Scientist: The starting design is a 93-residue minibinder against cytidine deaminase from Malassezia.

Target: MTDGTPLLEAASQAKELSYSPYSTFRVGCAALLEDGTIVQGANIENASYSVAVCAERSTLLRIKLDTRWRGQRILAMAVSSDIPNAPCTPCGVCRQAMREFCEMSMPVYFPTGQWRPGEQVLSLTLEQLLPSSFGPEALC

Starting binder: HESLVDRFFRALDALLDRGDYEGALRLYEEVRASPEAEEIRDRIGERILERAEGASKDEKAALFAFLYQVFHMQPGSRMVIKALRDLLKELNQ

Predicted structure:
């Protein structure tokens, strides 16, 4: 998919799936599979320590737990958040989860919260995410 | 004779002054399990909001991301939650 717009729109729309009653901060994620399917996920907050699930991991869990999807390559991912003017890059836990299941050449797109169709977005490969933000910087 | 809390905030300010948000989070990681961490969480939200006052939108976004990670590691702090909500609203004005 050369346009990328459907994936970006899916990530933005996925913020509606968020369970974020505490911070009100929503993060949406979308992943494009080989068969053209786009799978969405969102952050799931929890009042109890260490139980929360980030949008990227929730998306990967959905993919890996579904027999239709679990064997497919993930061609691209997109992550959108409620930060209007900056990308929301994944934390180290999420980057490590992506490293387990995704190719190093996979593009990841980071529309800002106020992104509109037609606007350019930050694009990084998984390889670029790992060197530029290895472990400690990822904040988990 | 400086308390752990005072040392934390002095070091935090120095890191944030130079834009070292990764260092700030590592600093918090080091103390989060200590008995003093509850007082740090009670005060860190207000500290971040003070820094955000008059800051550029880029700086506010970075401060929000830092505070969100503090919340993520220990989500039960009312003071951190309030600060997150306030700063998010300001970012989206």

How does it sit?

Colleague: The structures and changes in binding are all predicted, not measured. The binder lays helices 4 and 5 across several target loops. On helix 4, F64 meets target F25 and I83, Y68 meets F25, and F71 meets Y22 and E45, while K57 and D58 hydrogen-bond to target N85. Binder P75, in the connecting loop, rests on target Y49.

On helix 5, I81 lies against target Y22, and R85 touches S23 and hydrogen-bonds to the backbone of P21 and Y22. Binder L88 covers target F25 and D82. Binder L91 and N92 sit on target P84, with N92 also bonding to the backbone of D82.

Scientist: What does H72D/L88W do?

Colleague: Predicted binding is far weaker, with no reliable placement of the binder. H72 has no steady contact to lose, whereas L88 fits against target F25 and D82. Tryptophan may be too bulky there, but the new charge at 72 could also contribute.

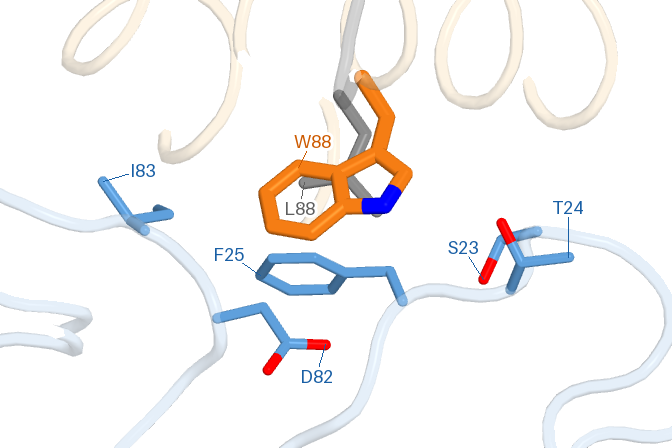
Binder L88W near target F25 and D82, with the old side chain gray, the new one orange and target residues blue. Throughout, dashed lines are the polar contacts of just the one model drawn; some don't hold up in repeat predictions, and the text doesn't count them.

Scientist: And K57R, on helix 4?

Colleague: It underperforms the starting design in silico. Lysine lies against target N85 and makes a backbone hydrogen bond with it. Arginine preserves the charge, so perhaps its broader tip fits poorly, but the mutant's position is too uncertain to tell.

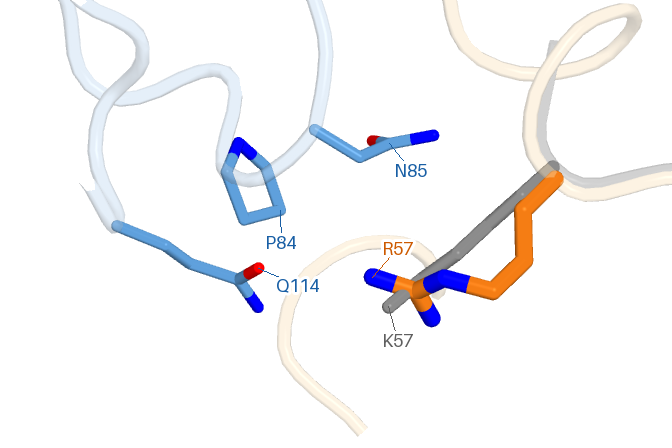
Binder K57R beside target P84, N85 and Q114.

Scientist: How about A65F, on the same helix?

Colleague: It is predicted to bind better and becomes the best design so far. Alanine makes no lasting contact, while phenylalanine reaches target I83, P87 and C88. The ring probably fills unused space against a largely nonpolar patch.

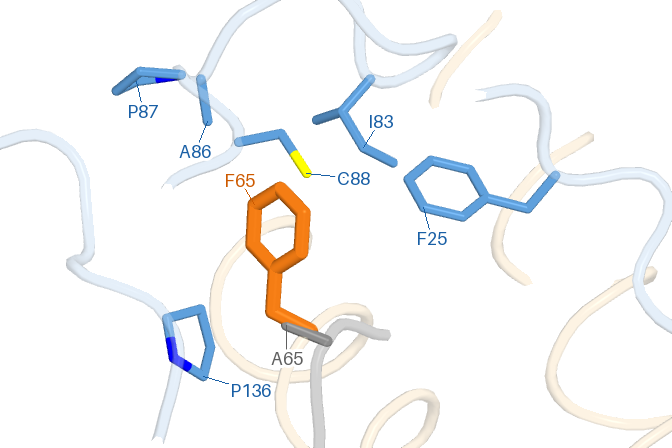
Binder A65F with target I83, P87 and C88.

Scientist: With F65 in place, what comes of R85I?

Colleague: The calculation strongly disfavors it and settles on no clear binding arrangement. Isoleucine's side chain cannot donate arginine's hydrogen bonds to the backbone of target P21 and Y22, which likely removes an anchor.

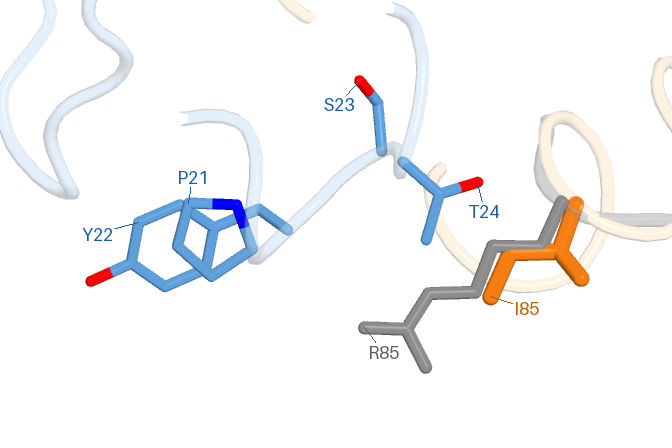
Binder R85I, overlaid on the earlier design's pose, near target P21, Y22 and S23.

Scientist: What about K57E/H72M?

Colleague: Predicted binding is about the same, so neither replacement is kept. E57 only grazes target N85, without the earlier hydrogen bond. H72, which touches target Y49 in the best design so far, gives way to a methionine against target A52. Elsewhere, binder F65 gains target F25 and binder Y68 bonds to N43, while binder L88 loses D82. The gains and losses may cancel.

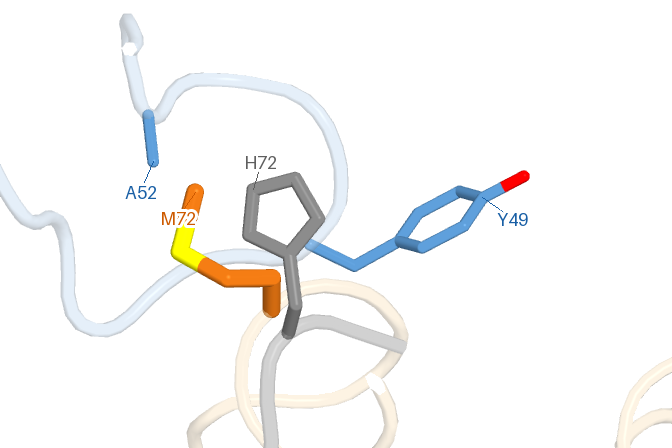
Binder H72M with target Y49 and A52.

Scientist: How does R85S fare?

Colleague: It is predicted to bind far worse. Serine can hydrogen-bond, but here it merely brushes target T24. It seems too short to reach the P21 and Y22 backbone or to lie along S23 as arginine does.

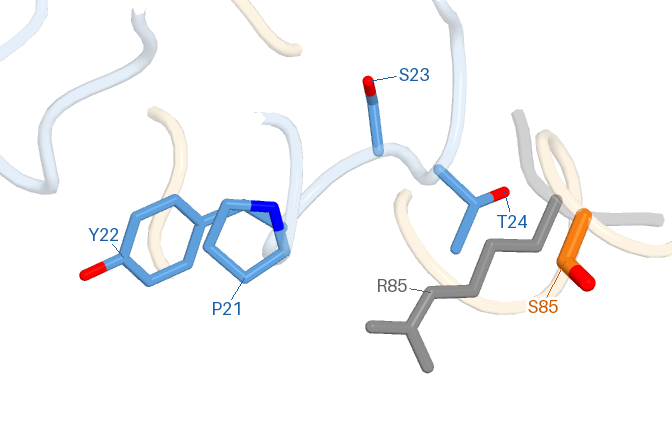
Binder R85S beside target P21, Y22, S23 and T24.

Scientist: And F66L, back on helix 4?

Colleague: The prediction is essentially unchanged, and F66 stays. Neither side chain steadily touches the target, which probably explains the tolerance. A hydrogen bond appears between binder Y68 and target N43 without evident benefit.

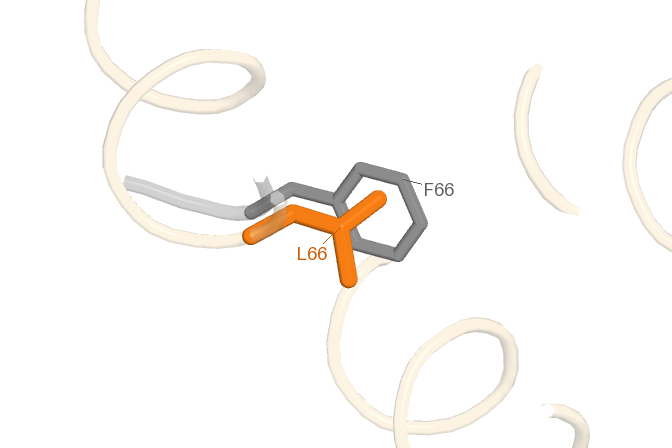
Binder F66L, with no target residue close enough to draw.

Scientist: What happens with I81Q, on helix 5?

Colleague: It outperforms the best design so far in silico and is carried forward. Glutamine rests on target Y22 just as isoleucine does. Around it, binder F71 and L84 gain contact with target S23, and binder P75 with S48, although R85 loses its bond to target P21. The benefit may come from a small resettling of the interface.

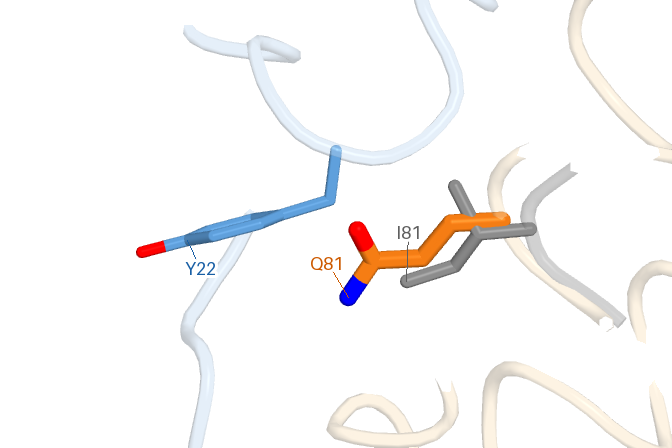
Binder I81Q against target Y22.

Scientist: What is the result of F64I/Y68I?

Colleague: Much weaker predicted binding, and no dependable pose. In the best design so far, F64 covers target F25 and I83, while Y68 lies on S23 and F25 and hydrogen-bonds to E45. Isoleucines offer neither flat rings nor a hydroxyl, which plausibly explains the loss, though the two effects cannot be separated.

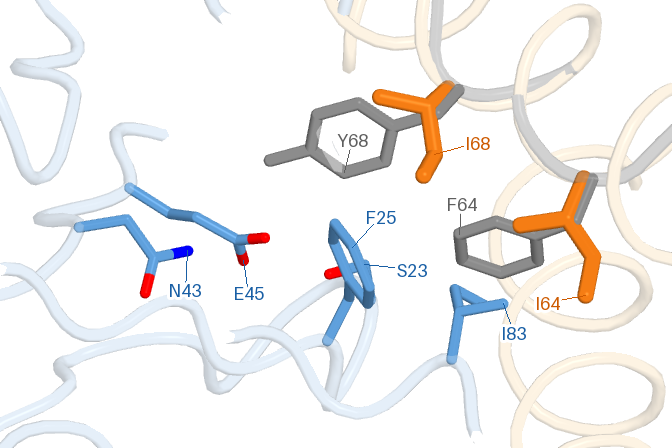
Binder F64I/Y68I, overlaid on the earlier design's pose, with target S23, F25, E45 and I83.

Scientist: And L91A, near the end of helix 5?

Colleague: This mutant underperforms by a wide margin in silico, and its placement is unresolved. Leucine sits against the ring of target P84. Alanine presumably falls short of it, suggesting that even one nonpolar contact can matter greatly.

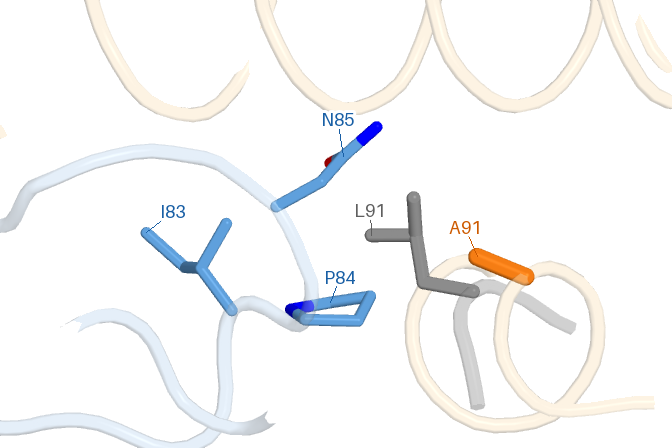
Binder L91A near target I83, P84 and N85.

Scientist: What does H72Q give?

Colleague: Stronger predicted binding, so it is kept. Histidine by now only skims target Y49, and glutamine has no steady partner. Binder R32, on helix 2, gains a hydrogen bond to Y49, so the effect may be indirect. Position 72's own contacts do not explain it.

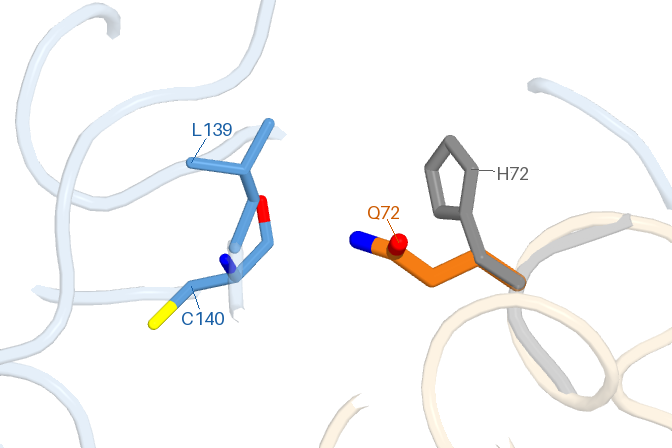
Binder H72Q with target L139 and C140.

Scientist: How about L84N, on helix 5?

Colleague: It is heavily disfavored by the calculation, which finds no convincing complex. Leucine leans on target S23. Asparagine is polar and less suited to a helix, so it might spoil that contact or unsettle helix 5 itself.

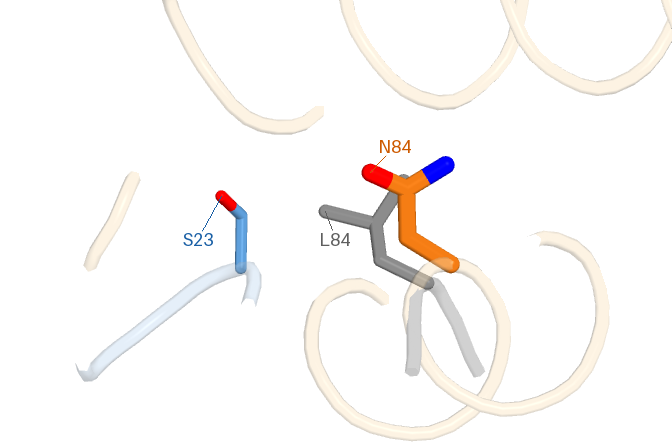
Binder L84N beside target S23.

Scientist: What of E22K/G76S, in helix 2 and the loop after helix 4?

Colleague: The pair is predicted to bind better and joins the best design so far. Binder E22 sits near target E137, two negative charges together. Lysine removes that likely repulsion and hydrogen-bonds to target S133. S76 retains glycine's backbone-to-backbone bond with target A47, while binder R32 loses its bond to Y49. Charge relief is a plausible cause, but G76S could contribute too.

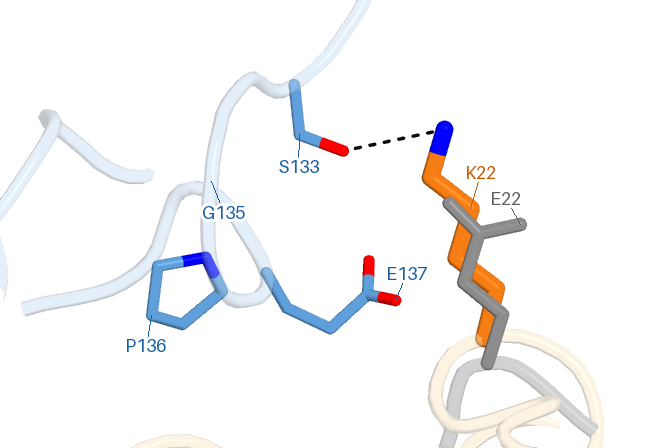
Binder E22K near target S133 and E137.

Scientist: And R85N?

Colleague: Predicted binding is far weaker. Arginine now bonds to the backbone of target Y22 and stretches along S23 and T24. Asparagine makes only a hydrogen bond to T24, and binder L84 loses S23. Together with the isoleucine and serine mutants, this suggests the position needs both length and a hydrogen-bond donor.

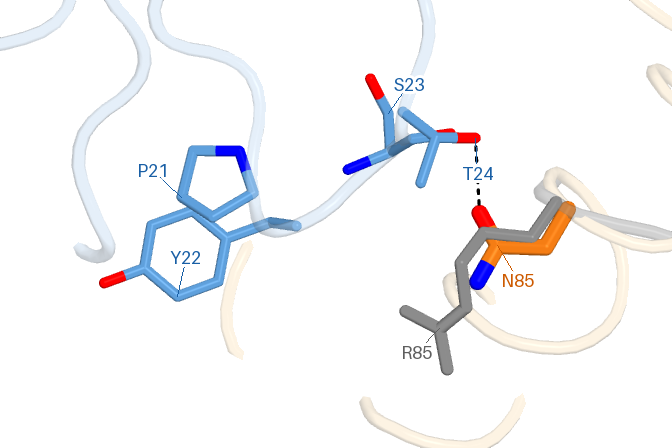
Binder R85N with target Y22, S23 and T24.

Scientist: How does F65Y/Q72H compare?

Colleague: It is disfavored by the calculation, despite making more contacts. Tyrosine keeps target I83 and C88, adds F25 and P136, and hydrogen-bonds to S81. Either residue at 72 scarcely reaches target Y49. Burying a hydroxyl may cost more than its bond repays, but Q72H also undoes an earlier gain, so tyrosine need not be the cause.

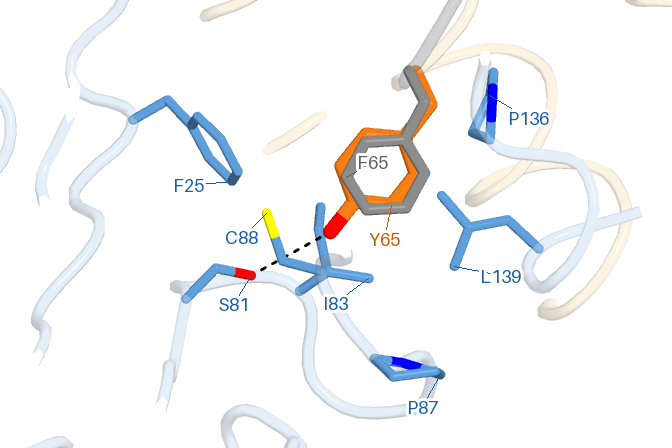
Binder F65Y among target F25, S81, I83, C88 and P136.

Scientist: What about F65W alone?

Colleague: It is predicted to bind worse. Tryptophan leaves target I83 and C88 for F134, G135 and P136. Binder Y21 and A62 also gain P136, and binder Q69 gains F134, but Y68 loses target S23 and its bond to E45. The larger ring seems to shift the interface away from more useful contacts.

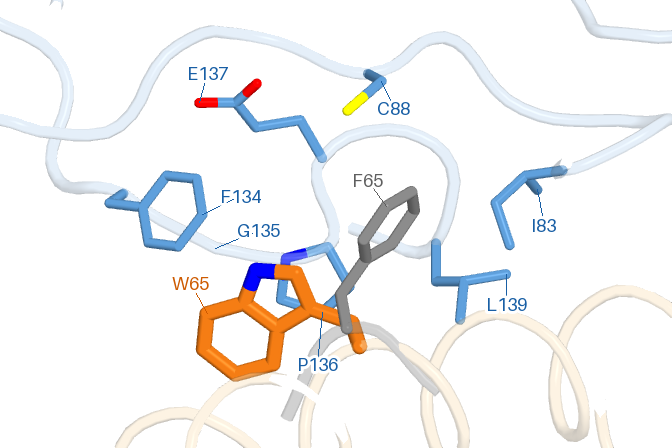
Binder F65W with target I83, C88, F134, G135 and P136.

Scientist: And K22H?

Colleague: It comes out about level in silico, so lysine stays. Histidine gives up the bond to target S133 and finds no regular partner. That bond therefore seems dispensable, and the earlier gain more likely reflects removing glutamate, adding S76, or both.

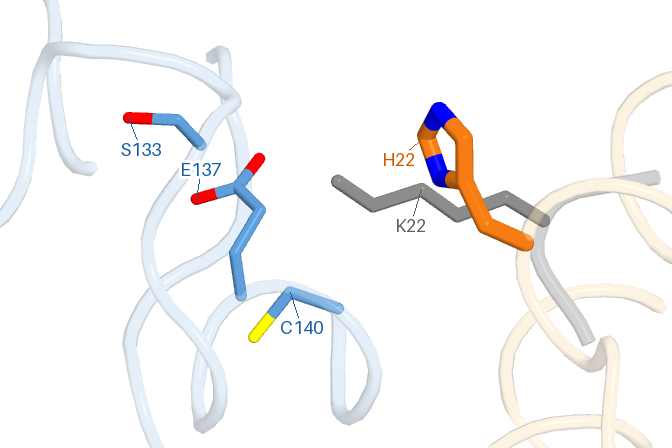
Binder K22H near target S133, E137 and C140.

Scientist: Which design is best overall?

Colleague: The one carrying E22K/A65F/H72Q/G76S/I81Q. It is predicted to bind far better than the start, with a confidently modelled interface.

Its sequence: HESLVDRFFRALDALLDRGDYKGALRLYEEVRASPEAEEIRDRIGERILERAEGASKDEKAALFFFLYQVFQMQPSSRMVQKALRDLLKELNQ

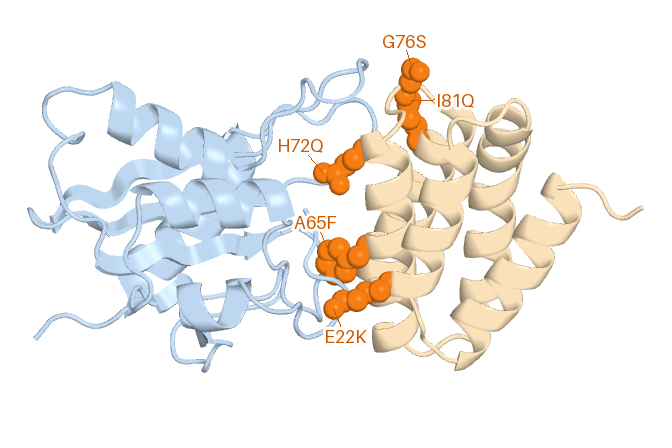
The whole final complex, with the target pale blue, the binder pale orange and side chains that differ from the start as orange spheres.

Scientist: So what does this target want from a binder?

Colleague: The predictions favor an aromatic face on helix 4: F64 and Y68 around target F25, F71 against Y22, and phenylalanine at 65 against I83 and C88, where alanine seems too small and tryptophan too large. On helix 5, they favor arginine at 85 reaching the backbone of target Y22, glutamine at 81, and leucines at 84 and 91 against target S23 and P84. Leucine at 88 probably belongs here too, though its evidence, like that for F64 and Y68, comes from a double mutant.

At the edges, they prefer glutamine to histidine at 72, and possibly no negative charge at 22, near target E137. They argue against shortening R85, trimming L91 or putting asparagine at 84, and against assuming that extra contacts will make up for displaced ones.